The target was 6,7-dimethyl-8-ribityllumazine synthase from Actinomycetota: MRGPGHAPGQLSVPDGYGTLTGSSDGARRSVAVVVSRFNGEVTNKLLESALEELELAGVARDAVTVVQVPGAFELPLGAMALAKTRRYACIVALGCVIRGETPHFDYVAGEAASGLQLAALETGVPVSFGVLTLESADQADERVAKGAEAVRTALEMADLFSQLRASANA

The starting design was an 80-residue minibinder: MTVKERFRERFREFMKKEFPDLSDDEIDEVFEAVIDELIKDAYDLFEDVGDEEFNETAKDAFNNLYDEIEASAKKVRAAR

The site combined an arginine-rich set of target loops, carrying Arg28, Arg86 and Arg87, with the strand residue Ser30 and the helical residues Thr85, Ser162 and Arg165. The binder met it mainly through helices 2 and 3, while its Glu18 reached from helix 1 to form a salt bridge with target Arg28.

All structures and outcomes here were computed, not measured in experiments. Each design was made from the best one so far, the incumbent, and compared with it. Replacements always refer to the binder.

## Design 1: Asn63Tyr and Tyr66Phe

Both original residues, on helix 3, lay against target Arg28, and Asn63 also hydrogen-bonded to it. The pair of replacements was predicted to be harmless but no improvement, so the starting design stayed. The variant could not be placed reliably on the target, leaving it uncertain whether either new ring met the arginine.

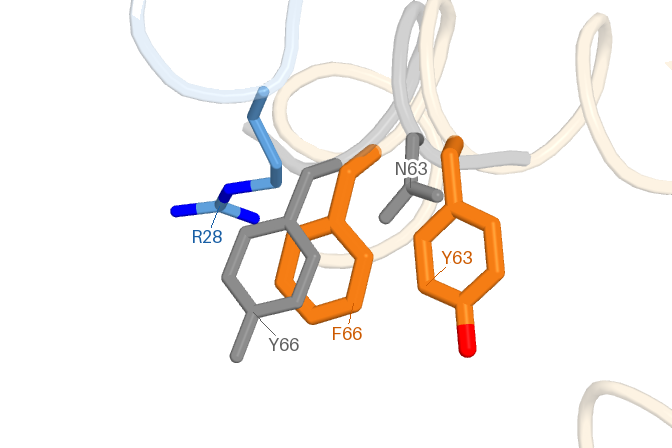
Asn63Tyr and Tyr66Phe beside target Arg28, with old side chains in gray, new ones in orange and the target's in blue. Throughout, dashed lines are the polar contacts of just the one model drawn; the description keeps to bonds found in a majority of the models.

## Design 2: Asn64Ser and Ala71Leu

On helix 3, Asn64 hydrogen-bonded to the target backbone at Ser30 and Arg87 and to the Ser30 side chain, and touched Ala89. Binder Ala71 only grazed target Ala166 and Ala170. Predicted binding was weaker, and no dependable arrangement emerged. Serine may be too short to reproduce asparagine's bonds, though the leucine could also have contributed.

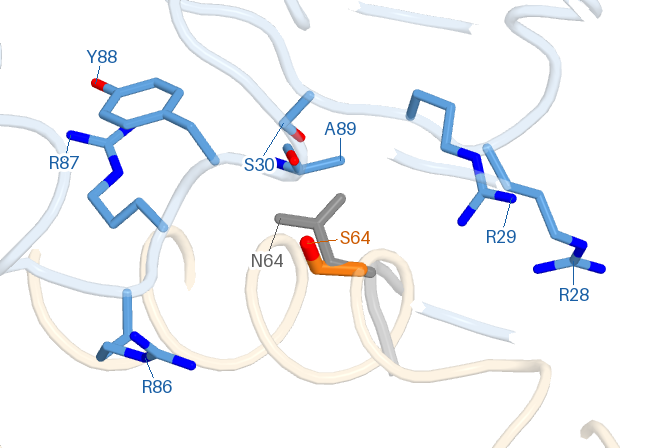
Asn64Ser among target residues including Ser30, Arg87 and Ala89.

## Design 3: Asn64Arg

Here Asn64, the link between target Ser30 and Arg87, was replaced alone. The result was a predicted loss, with no trustworthy model of the complex. A long, positive side chain probably suited neither the spacing of the backbone groups nor the surrounding target arginines.

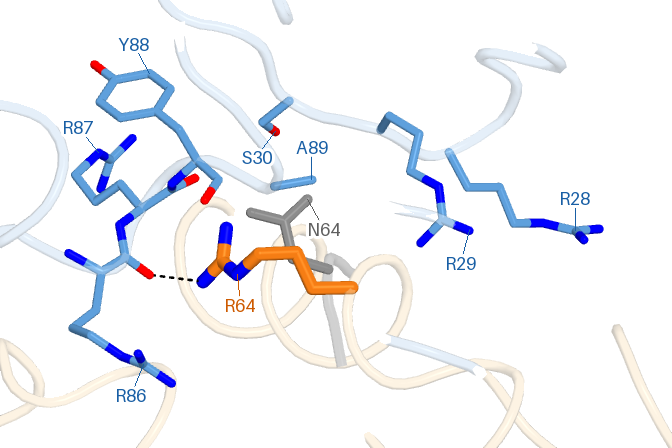
Asn64Arg with target Arg28 to Ser30 and Arg86 to Ala89.

## Design 4: Leu38Gln

Leu38, on helix 2, made only marginal contact with target Arg86. With glutamine, predicted binding was far stronger, and this design became the incumbent.

Gln38 rested against target Arg165. Elsewhere, binder Ile39, Ala42 and Glu68 gained contact with target Arg86, Thr85 and Ser162, respectively, while binder Asp67 lost its hydrogen bond to Ser162. A polar amide may suit these charged surroundings better than leucine, and the wider changes suggest that helix 2 settled more closely onto the target.

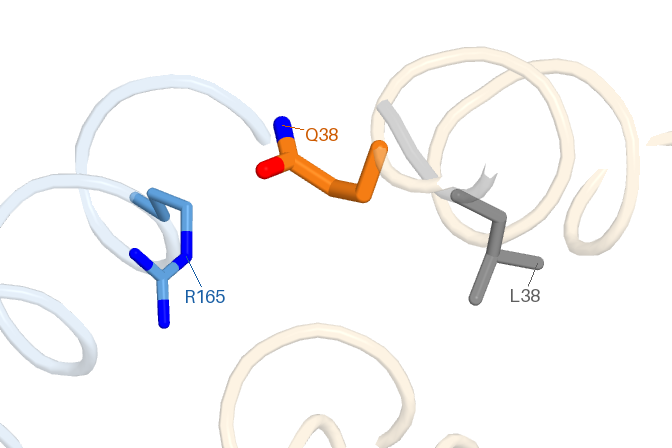
Leu38Gln beside target Arg165.

## Design 5: Lys75Asn

Lys75, toward the end of helix 3, leaned on target Ala170. The replacement left predicted binding essentially unchanged and was not kept. Asn75 preserved that contact and added a hydrogen bond to the backbone of target Asn169. At an interface edge, such a bond may do little more than replace one to water.

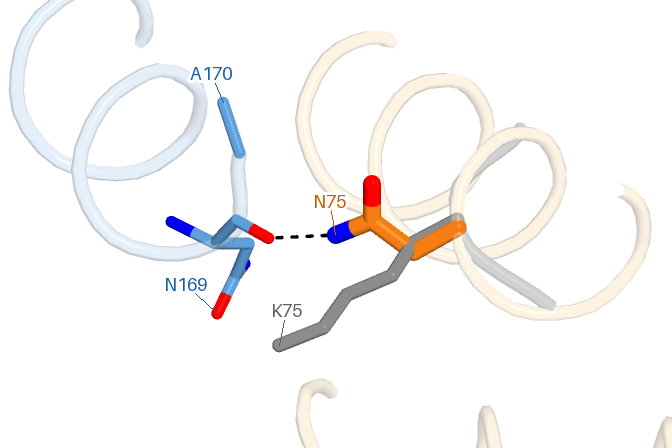
Lys75Asn with target Asn169 and Ala170.

## Design 6: Ala71Asp

In the incumbent, Ala71 on helix 3 sat against target Ala166. Aspartate was predicted to be harmful. The contact persisted, so the cost probably lay in stripping water from a carboxylate next to a methyl group that could offer no polar partner.

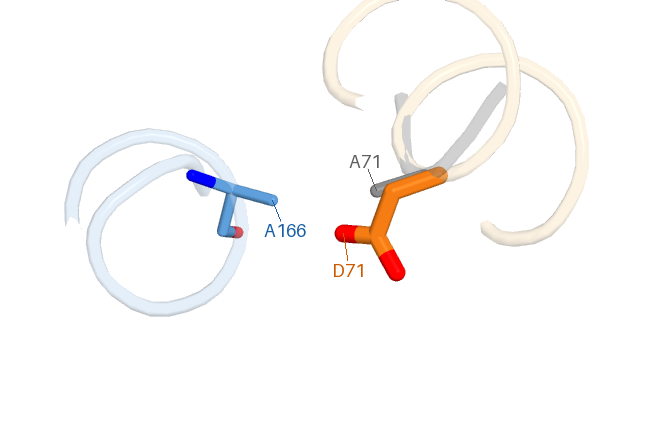
Ala71Asp beside target Ala166.

## Design 7: Ile39Gln and Glu68Lys

Ile39 on helix 2 lay against target Arg86. Glu68 on helix 3 contacted target Ser162, Arg165 and Ala166, with a hydrogen bond to the serine and a salt bridge to the arginine. Together the replacements brought a large predicted loss.

Gln39 scarcely reached target Thr85 and Arg86. Lys68 hydrogen-bonded to the Arg165 backbone but could not keep the salt bridge, and the bridge from binder Asp41 to target Arg86 also disappeared. Charge reversal beside an arginine is a plausible cause, although its share cannot be separated from the poorer fit at position 39.

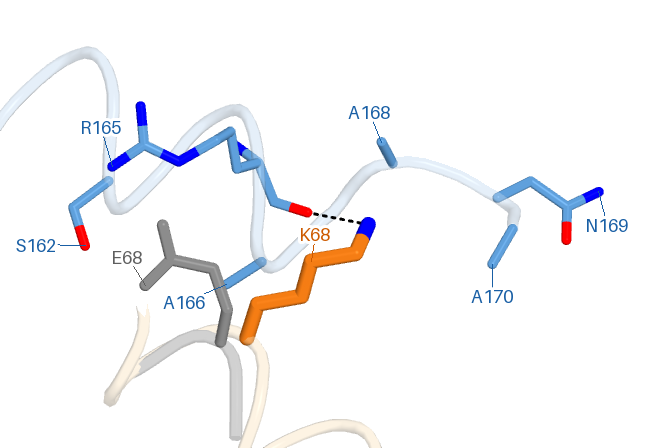
Glu68Lys with target residues including Ser162, Arg165 and Ala166.

## Design 8: Asn64Gly and Tyr66Met

Asn64 retained its earlier bonds in this incumbent and also hydrogen-bonded through its backbone to target Arg29, while Tyr66 lay against target Arg28. Predicted binding was far weaker, and the variant's placement was unreliable. Glycine removes the bonding amide and tends to destabilize helices, while methionine removes an aromatic face. Either could have mattered.

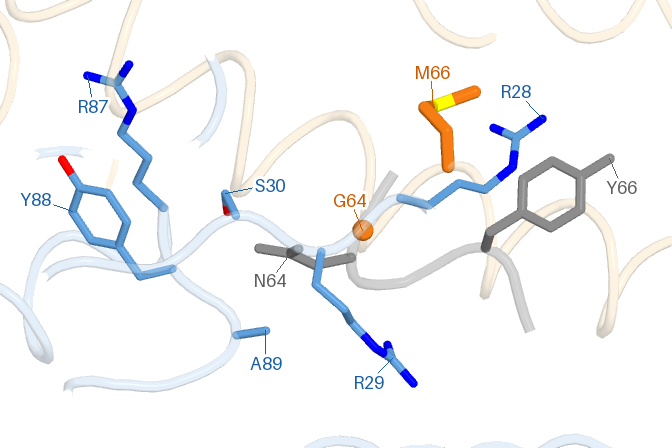
Asn64Gly and Tyr66Met laid onto the incumbent's pose, near target Arg28, Ser30 and Arg87.

## Design 9: Asp60Pro

Asp60 on helix 3 touched target Ser30 and Arg87 and formed a salt bridge with the latter. Proline was predicted to be very harmful. It only brushed those residues. Besides removing the complementary charge, proline, which lacks a backbone amide hydrogen, probably disturbed the helix one turn before binder Asn64.

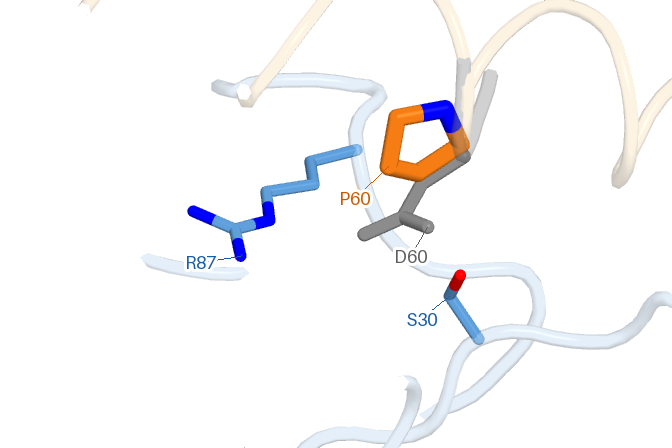
Asp60Pro with target Ser30 and Arg87.

## Design 10: Ile39Tyr and Asn63Asp

Ile39 contacted target Arg86, and Asn63 hydrogen-bonded to target Arg28. Replacing both gave a predicted loss.

The new contacts looked attractive: Tyr39 hydrogen-bonded to the Arg86 backbone, Asp63 formed a salt bridge with Arg28, and binder Glu53 formed another with target Arg87. However, binder Ala42, Leu45 and Asp60 lost close packing with target Thr85, Lys84 and Arg87, respectively. The added polar bonds apparently failed to compensate, though neither replacement could be blamed alone.

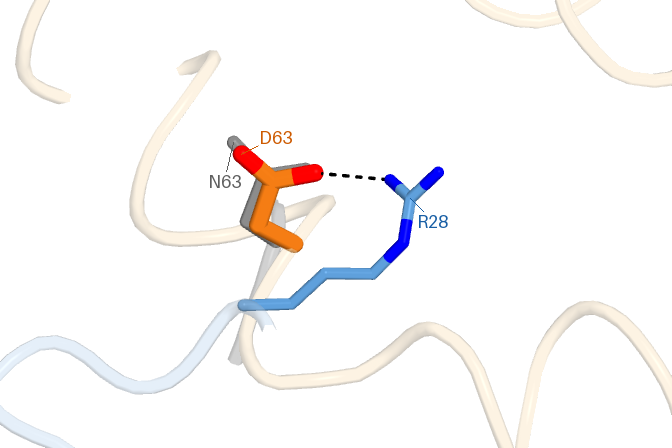
Asn63Asp beside target Arg28.

## Design 11: Tyr66Lys

Tyr66, the aromatic neighbor of target Arg28, was now replaced on its own. Predicted binding became much weaker. Lys66 still touched the arginine but brought like charges together, and binder Asn63 lost its hydrogen bond there. An aromatic ring can interact favorably with arginine's flat, positive end, so lysine likely exchanged attraction for repulsion.

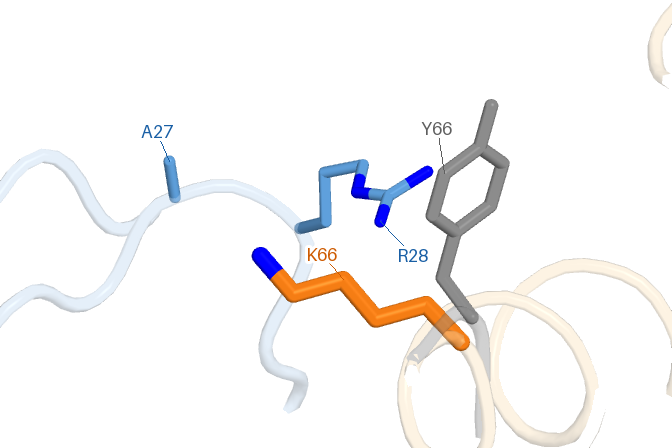
Tyr66Lys with target Ala27 and Arg28.

## Design 12: Asn64Asp

This replacement kept the shape of Asn64, which bonded to target Arg29, Ser30 and Arg87, but turned its amide into a carboxylate. A large predicted loss followed, and the complex could not be modelled with confidence. Aspartate's side chain cannot donate hydrogen bonds to backbone carbonyls. Alongside the other variants here, this suggests that the position needed both asparagine's length and its donor group, despite the positive surroundings.

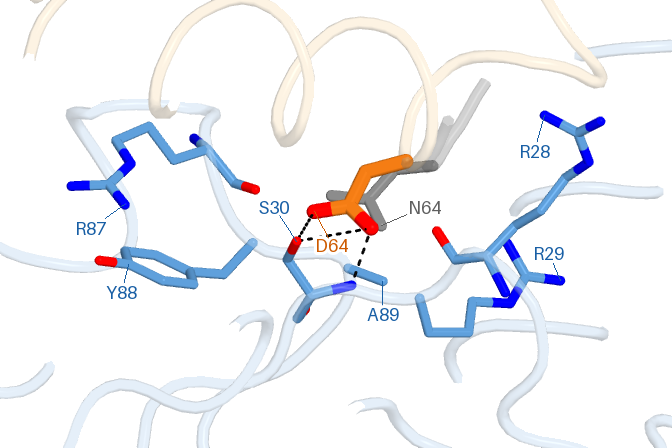
Asn64Asp among target residues including Arg29, Ser30 and Arg87.

## Design 13: Ile39Trp and Tyr66Trp

Ile39 and Tyr66 rested on target Arg86 and Arg28, respectively. The double replacement was predicted to be strongly harmful. Each tryptophan kept its arginine contact, but binder Ala42 parted from target Thr85, and binder Leu45 from Lys84 and Thr85. Bulk at position 39 may have lifted that stretch of helix 2, although Trp66 could share responsibility.

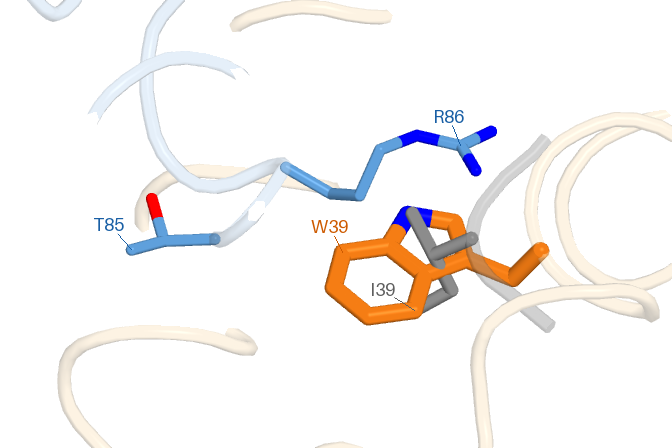
Ile39Trp with target Thr85 and Arg86.

## Design 14: Phe46Tyr and Ala61Ile

Phe46 on helix 2 just reached target Thr85, and Ala61 on helix 3 made glancing contact with target Arg86 and Arg87. The pair produced a predicted gain and joined Gln38 in the new incumbent.

Tyr46 hydrogen-bonded to the Thr85 backbone, and Ile61 fitted against Arg87. Binder Leu45 lost contact with target Lys84, and binder Asp60 lost its packing against Arg87 while keeping the salt bridge. Both replacements plausibly turned near misses into useful contacts, but neither was tested alone.

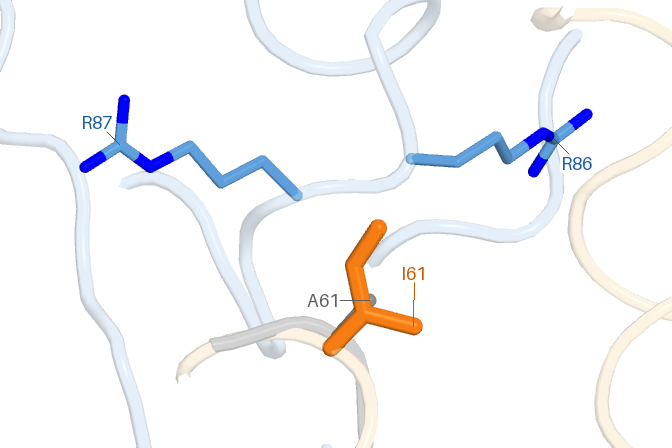
Ala61Ile with target Arg86 and Arg87.

## Design 15: Ile39Tyr

Ile39, still against target Arg86, was this time the only residue replaced. Predicted binding was weaker, and the incumbent stayed. Tyr39 touched Arg86 and hydrogen-bonded to its backbone, and binder Asp67 gained a salt bridge with target Arg29. Yet binder Gln38 left target Arg165, and binder Ala42 and Leu45 left target Thr85. As in designs 10 and 13, a large ring here seemed to unseat its neighbors on helix 2.

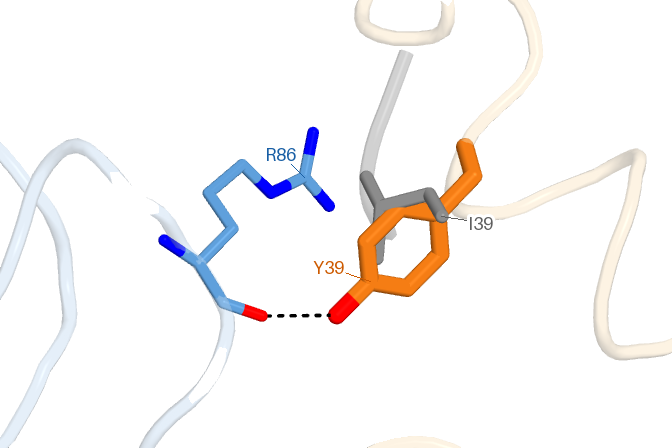
Ile39Tyr beside target Arg86.

## What the predictions favor

Design 14 ranked best overall. It carried Leu38Gln, Phe46Tyr and Ala61Ile, had a confidently modelled interface, and was predicted to bind far more strongly than the start.

Its sequence was: MTVKERFRERFREFMKKEFPDLSDDEIDEVFEAVIDEQIKDAYDLYEDVGDEEFNETAKDIFNNLYDEIEASAKKVRAAR

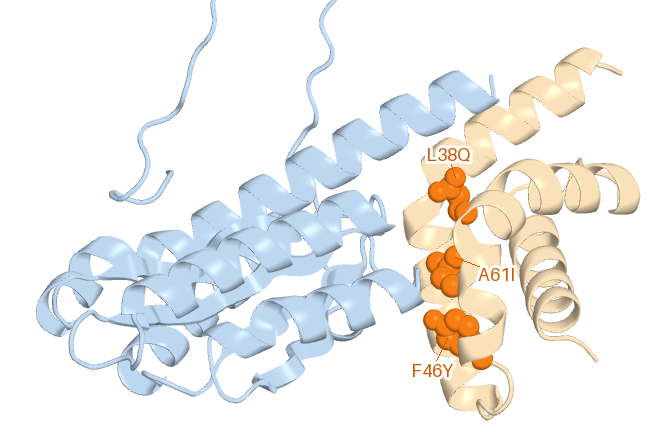
The whole final complex, with the target in pale blue, the binder in pale orange and side chains that differ from the start as orange spheres.

On binder helix 3, the predictions favor asparagine at position 64, linking the target backbone at Ser30 and Arg87. Around it, they favor acidic residues at 60 and 68, facing target Arg87 and Arg165, an aromatic residue such as tyrosine at 66 against target Arg28, and a small, uncharged residue at 71. Position 75 accepted lysine or asparagine.

On helix 2, they favor glutamine at 38 and a compact hydrophobic residue such as isoleucine at 39, with binder Ala42 and Leu45 seated on target Thr85 and binder Asp41 paired with target Arg86. Tyrosine at 46 and isoleucine at 61, on the neighboring helix, are supported as a pair.

The predictions argue against replacing Asn64, placing positive charges beside the target's arginines, putting proline within helix 3, or crowding position 39 with a large ring. An added hydrogen bond or salt bridge did not by itself ensure stronger predicted binding, especially where helix 2 lost its fit against target Thr85.